The target is the HTH-type transcriptional regulator SutR.

Target sequence: MNFEKHNSDMVAPLSQDPHRTRDNEREKVLEVAIGREVRNYRRQQETTVAELSGMTGISIGMLSKIENGNTSPSLTTLQALANALSVPLTSFFRRFEETRQAVHTPAGEGVEIDRDGTRANHHYTLLGHIGSNASGVVVEPYLITLTEESDVFPTFQHGGIETIYMLEGKVDYRHGDAVHSLQPGDTLFFDADAPHGPERLIELPARYLSIISYPQST

Starting minibinder sequence: GYERVRRFYQRLLSTAQSRGLRDLSLFLKYIFRQFEEQSKFESSDEFYEKFWNDFLRYETELQKLINQ

Modelled complex:
């Protein structure tokens, strides 16, 4: 994951504390988000820190630490807060945003993948992978290269949506009972649950981007 | 022991993720992170039972969310 430690550099008070420059800065982001939500729900209900302390048995000092993200509350503590604030426990995680990912694969540095076929002449290069970005969707782009030696065309069938963008060459591509002739610049975008795959190679080499998107559940 | 708790967590997380329960998934990861950190210092049966019971309690909550 390519997380860049930046943004508000920061907030400043920061580089004077050697413990802040240690390796656990990322780990505390969740505690800050939890504390913010606890404070938000408390304020929405017009409940003071002292009142919440009385309702939960958690000291005022500890509540202050929790709300400021300065401690990692136990499960028991989180449950007491959720009960007192009349929200589901998971509400404290609602606004946490995971690090937004970017994956850069320089030209020629994709991962070559073996796939079914009579010969290893169907060149599939995995260009990247994003498996979670809070949405629960997996996205995998492939670069596909077909040549004269790509002489057997298996039928593929899998979950998700597949997008093809034709880069070079010409192929006939089947989806279900329909065949689509693809030339450079064409896009074919389909439900991959139906049988699909290249059927005829018209002009070679043929190259296309294949982007597969599917639910993370597997 | 440790392996029993880890497998229980993994089952719960996999289920929550497959149902798109994002907030529950983050919560489960948070609790397991605490278990991992504490397991560096602790290996008693009481310690493992505590986390096992925590995950068992949240299996009940997970069932409620699934059945909504």
């Amino acid at each position: 994951m390519n997380f860049e430690k930046h943004n508000s550099d920061m907030v400043a008070p920061l580089s004077q504390d050697p413990h802040r420059t240690r390796d656990n800065e990322r780990e505390k982001v969740l505690e800050v988000a939890i504390g913010r939500e606890v404070r938000n729900y408390r304020r929405q209900q017009e409940t003071t820190v002292a009142e919440l302390s009385g309702m939960t048995g958690i000291s005022i000092g500890m509540l202050s630490k929790i709300e400021n993200g300065n401690t990692s509350p136990s499960l028991t503590t989180l449950q007491a807060l959720a009960n007192a604030l009349s929200v589901p426990l998971t509400s404290f995680f609602r606004r946490f945003e995971e690090t937004r990912q970017a994956v850069h694969t320089p030209a020629g540095e994709g991962v070559e993948i073996d796939r079914d076929g009579t010969r290893a002449n169907h060149h599939y290069t995995l260009l990247g992978h994003i498996g979670s970005n809070a949405s629960g969707v997996v996205v995998e782009p492939y670069l596909i290269t077909l040549t004269e030696e790509s002489d057997v065309f298996p039928t593929f069938q899998h979950g998700g949506i597949e997008t093809i963008y034709m880069l070079e060459g010409k192929v006939d591509y089947r989806h279900g009972d329909a065949v689509h002739s693809l030339q450079p610049g064409d896009t074919l975008f389909f439900d991959a649950d139906a049988p699909h795959g290249p059927e005829r190679l018209i002009e070679l080499p043929a190259r296309y981007l294949s982007i597969i998107s599917y639910p993370q559940s597997t | 022991g440790y392996e029993r708790v880890r497998r229980f967590y993994q089952r719960l997380l996999s289920t929550a993720q497959s149902r798109g329960l994002r907030d529950l998934s983050l919560f489960l990861k948070y609790i397991f992170r605490q278990f991992e950190e504490q397991s560096k210092f602790e290996s008693s049966d009481e310690f493992y039972e505590k986390f096992w019971n925590d995950f068992l309690r949240y299996e009940t909550e997970l069932q409620k969310l699934i059945n909504q």

All structures and effects on binding described here are computed predictions, not measurements.

Q: The starting design has no reliable pose on the target, so none of its residues can be assigned contacts. What does the replacement I31K, in the binder's second helix, do?

A: It is predicted to be deleterious, and the pose stays uncertain. Lysine puts a charge where there was a hydrophobic side chain, which may be costly, but there are no contacts to confirm this.

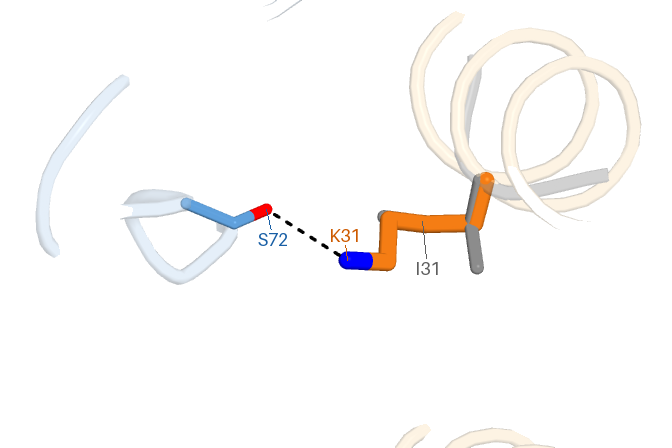
I31K near target S72, with the old binder overlaid on the new pose, the old side chain in gray, the new one in orange and the target in blue. In every panel, a dashed line is a polar contact in that particular model; the text follows the consensus of the predictions, so the two can differ.

Q: Binder F27, also in helix 2, has no known partners in the starting design. How does enlarging its ring with F27W fare?

A: Computed binding goes down. The binder still has no dependable placement, so the cost of the larger ring cannot be traced to a contact.

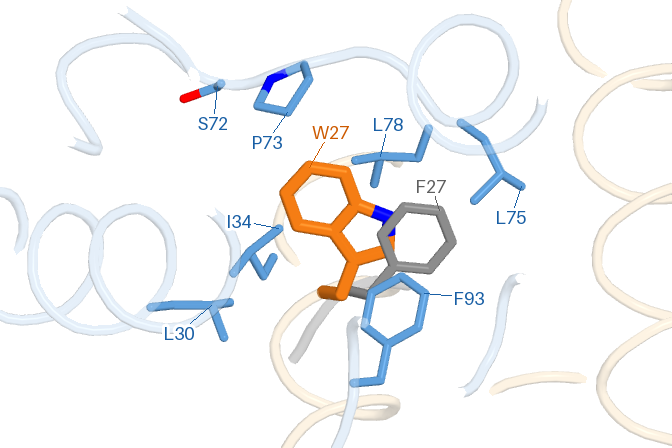
F27W with target residues including L75, L78 and F93.

Q: D54F turns an acidic residue of binder helix 3, its contacts likewise unknown, into an aromatic one. What follows?

A: The replacement is predicted to be deleterious. No clear pose emerges, and extra hydrophobic surface here does not seem enough to seat the binder.

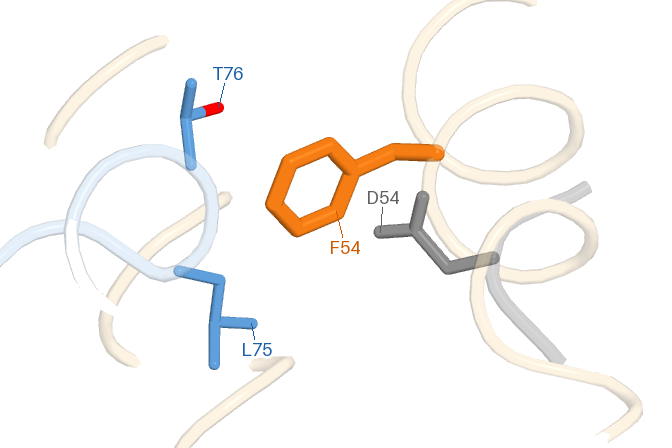
D54F beside target L75 and T76.

Q: Y30L+D54M puts nonpolar side chains at two binder positions without assigned partners, one in helix 2 and one in helix 3. What is the effect?

A: Predicted binding falls below that of the start. With the pose unresolved and two changes made together, neither can be singled out as the cause.

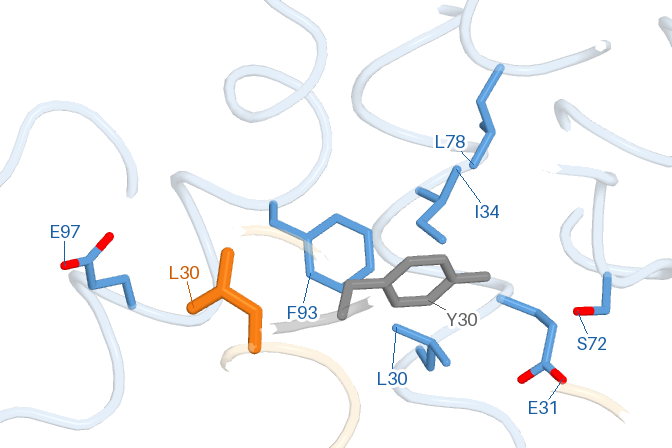
Y30L, from Y30L+D54M, with target residues including L30, I34 and F93.

Q: What if binder Y30, still without defined contacts, is changed alone by Y30V?

A: Computed binding goes down, and the placement remains unclear. Valine is much smaller than tyrosine and less suited to a helix, and either property could matter.

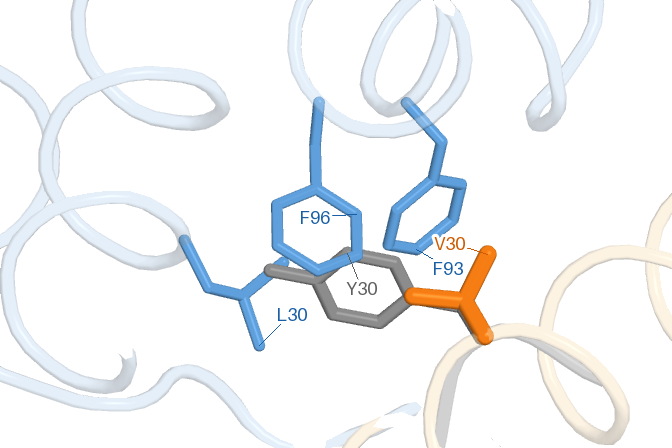
Y30V with target L30, F93 and F96.

Q: R57E reverses a charge in binder helix 3, where the arginine has no established partner. How does the prediction respond?

A: The change is predicted to be neutral, so the starting design remains the current lead. E57 makes no lasting contact with the target, which suggests that the sign of the charge matters little here.

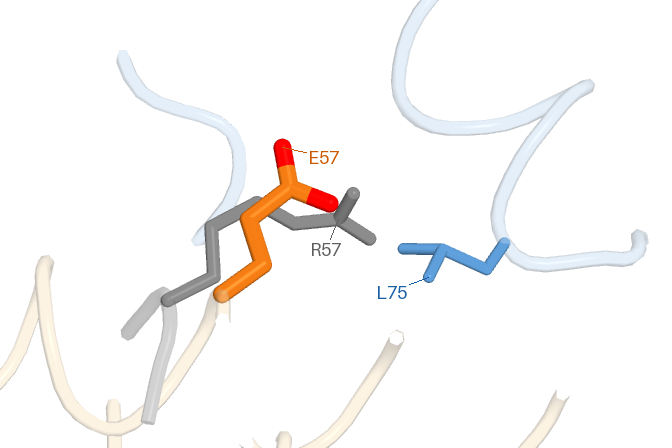
R57E near target L75.

Q: R57Y+Y58L alters two neighbors in binder helix 3, neither with known contacts. How does this design compare with the start?

A: Computed binding goes up, and it becomes the current lead. The binder now has a defined pose, with Y57 lying against target L75, Q79 and L89, while its L58 has no consistent partner. A tyrosine ring plausibly suits this leucine-rich patch better than a charged side chain, though the gain belongs to the pair of replacements.

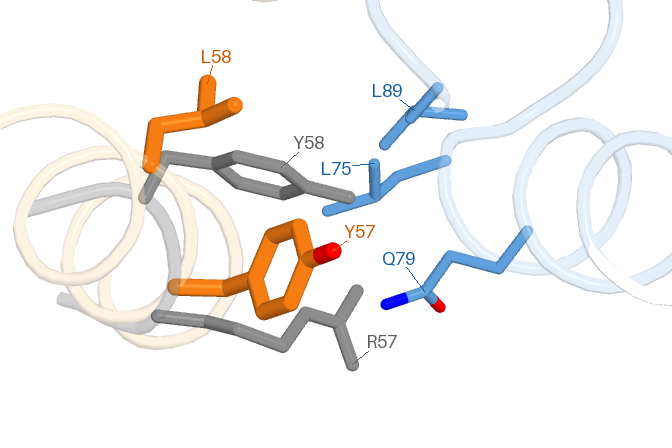
R57Y+Y58L with target L75, Q79 and L89.

Q: In the current lead, R33 of helix 2 forms a salt bridge with target E31. What does R33V do?

A: It is predicted to be deleterious. V33 keeps no hold on the target, binder Y30 parts from target E31, and binder R22 loses its hydrogen bonds to the backbone of target F93 and F96. The salt bridge probably helps keep the whole helix in position.

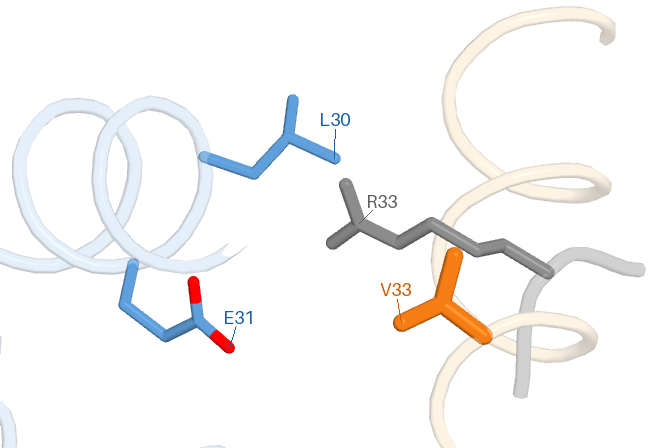
R33V with target L30 and E31.

Q: Binder L26, in helix 2, rests against target F93, F96 and E98. What happens with the similarly sized but polar L26N?

A: Modelled binding drops. N26 still meets target F93 and F96, and touches E97 in place of E98, but binder R22 loses its bonds to the target backbone and binder Y30 leaves target E31. An amide is likely a poorer partner than leucine for two phenylalanine rings.

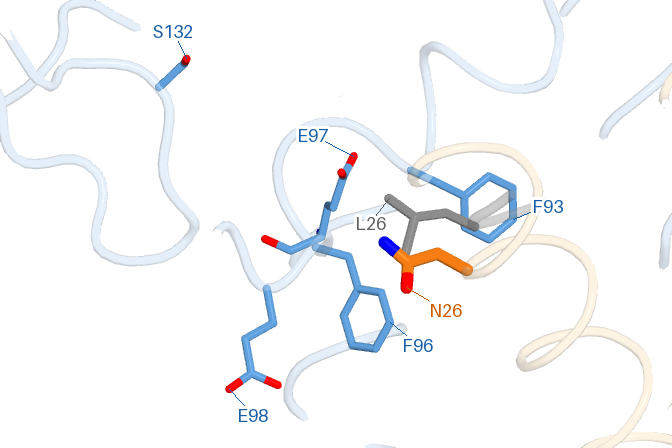
L26N with target residues including F93, F96, E97 and E98.

Q: Binder D23, early in helix 2, touches target T90. How does D23Y fare?

A: Computed binding goes down. Y23 reaches target T90, F93 and R94 and hydrogen-bonds to the R94 backbone, yet binder R22 gives up its bonds to the backbone of target F93 and F96. The ring seems to win contacts at the expense of a more valuable neighbor.

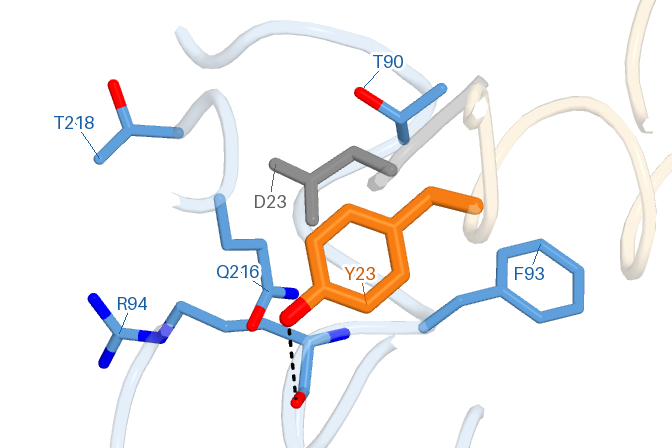
D23Y with target residues including T90, F93 and R94.

Q: D23N+L26Y changes both the binder residue touching target T90 and the one against target F93, F96 and E98. What is the result?

A: The pair is predicted to be deleterious, and the binder no longer has a trustworthy pose. Lost charge at position 23 or added bulk at 26 could be responsible, but the two cannot be separated.

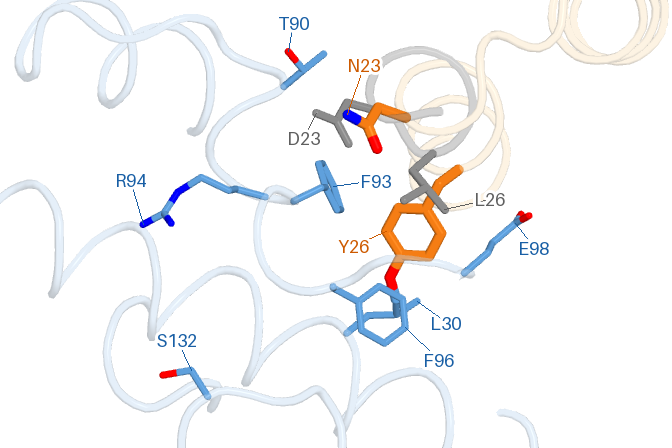
D23N+L26Y with target residues including T90, F93, R94 and F96.

Q: Q17 and S18, in helix 1 of the current lead, make no persistent contact with the target. What does Q17R+S18Y do?

A: Computed binding is about unchanged, and the replacements are not kept. Neither larger side chain finds a stable partner, which probably explains the lack of effect.

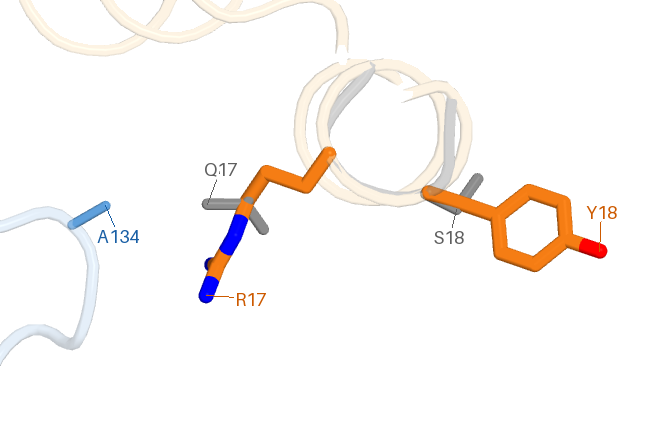
Q17R+S18Y near target A134.

Q: Binder L26 contacts target F93, F96 and E98, while binder I31 contacts target L75. What comes of L26W+I31L?

A: Predicted binding declines. The binder shifts, leaving W26 against only target F96 and L31 just grazing target L75. Binder R22 loses its bonds to the target backbone, and binder D23 moves from target T90 to R94. Tryptophan may be too large for the site, although the altered branching at position 31 could also contribute.

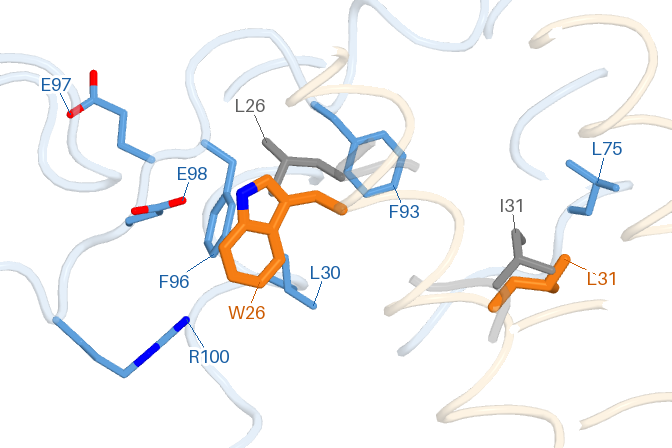
L26W+I31L with target residues including L75, F93 and F96.

Q: In the current lead, F27 sits among target L75, L78, L89 and F93. What does F27W do in this setting?

A: It is predicted to be deleterious, as it is in the starting design. W27 retains only target L78 and F93, and the pose moves. Binder Y30 gains target S72, but binder D23 leaves target T90 and the hydrogen bonds from binder R22 disappear. The hydrophobic hollow appears too tight for tryptophan.

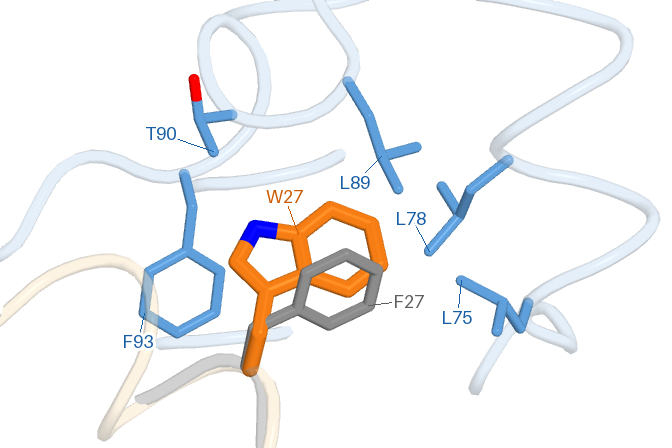
F27W with target L75, L78, L89, T90 and F93.

Q: F27M swaps the same binder ring, which touches target L75, L78, L89 and F93, for a flexible nonpolar chain. How does that compare?

A: Computed binding goes up, making this design the current lead. M27 touches only target L89 and F93, but binder D23 gains target R94 and binder Y30 gains target S72. Binder L58 also takes over from Y57 against target L75. A slimmer side chain may let the surrounding residues settle more closely onto the target.

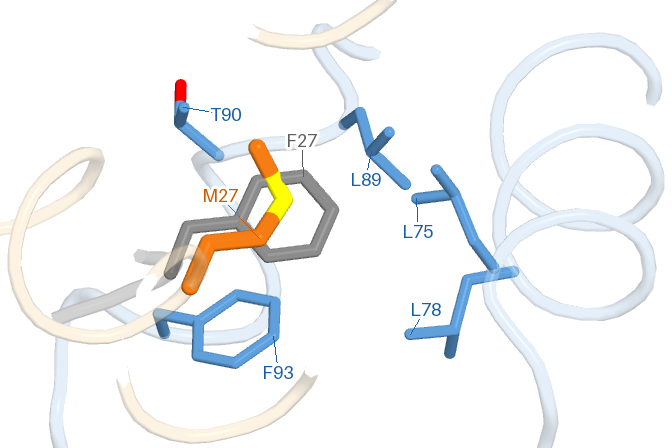
F27M with target L75, L78, L89, T90 and F93.

Q: Binder M27 now lies against target L89 and F93. What is the effect of M27L?

A: It is predicted to be beneficial, and the design takes over as the current lead. L27 has the same partners, while binder Y57 loses target L89, so the contacts do not explain the gain. Leucine is less flexible than methionine and may fill the space at a lower cost in conformational freedom.

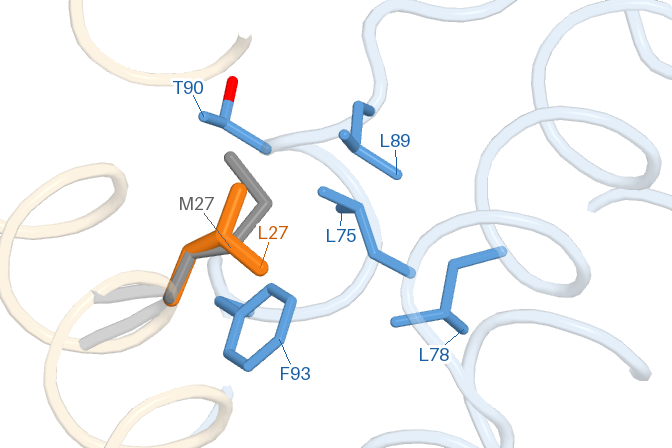
M27L with target L75, L78, L89, T90 and F93.

The best design overall carries F27L+R57Y+Y58L. Its predicted binding is far better than that of the start, and its interface is modelled with confidence.

Final sequence: GYERVRRFYQRLLSTAQSRGLRDLSLLLKYIFRQFEEQSKFESSDEFYEKFWNDFLYLETELQKLINQ

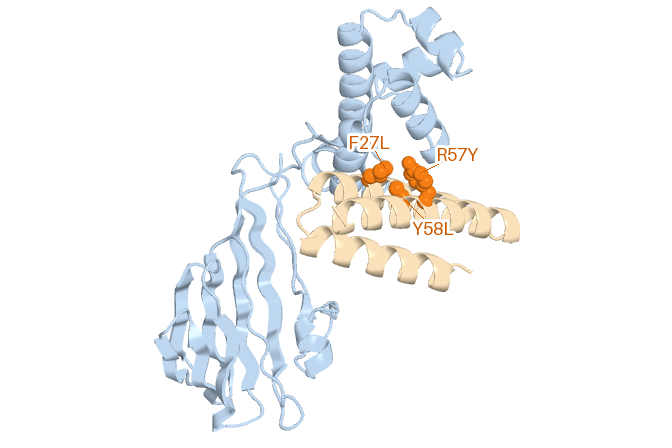
The final complex, with the target in pale blue, the binder in pale orange and the side chains that differ from the start as orange spheres.

The predictions favor a binder whose helix 2 covers SutR's hydrophobic patch with mostly medium-sized nonpolar side chains: L26 against target F93 and F96, L27 against target L89 and F93, and I31 against target L75. Position 27 gives the clearest order of preference, with leucine ahead of methionine, then phenylalanine, then tryptophan. A larger ring fits at binder Y30, which spans target L30, I34, L78 and F93 and hydrogen-bonds to the backbone of target P73.

Around this core, the predictions favor polar anchors. Binder R22 hydrogen-bonds to the backbone of target F93, R94 and F96, and binder Q34 to that of target S72 and P73. Binder D23, K29 and R33 form salt bridges with target R94, E98 and E31, respectively. On binder helix 3, Y57 and L58 are favored as a pair, meeting target Q79 and L75.

In the binder, the predictions argue against bulky aromatics at 23 and 27, and probably at 26, where they appear only alongside other replacements. They also disfavor asparagine at 26 and valine in place of R33 and, on evidence lacking a clear pose, valine at 30, lysine at 31 and phenylalanine at 54. Above all, they favor side chains that leave the hydrogen bonds of binder R22 intact, since losing these repeatedly accompanies weaker computed binding.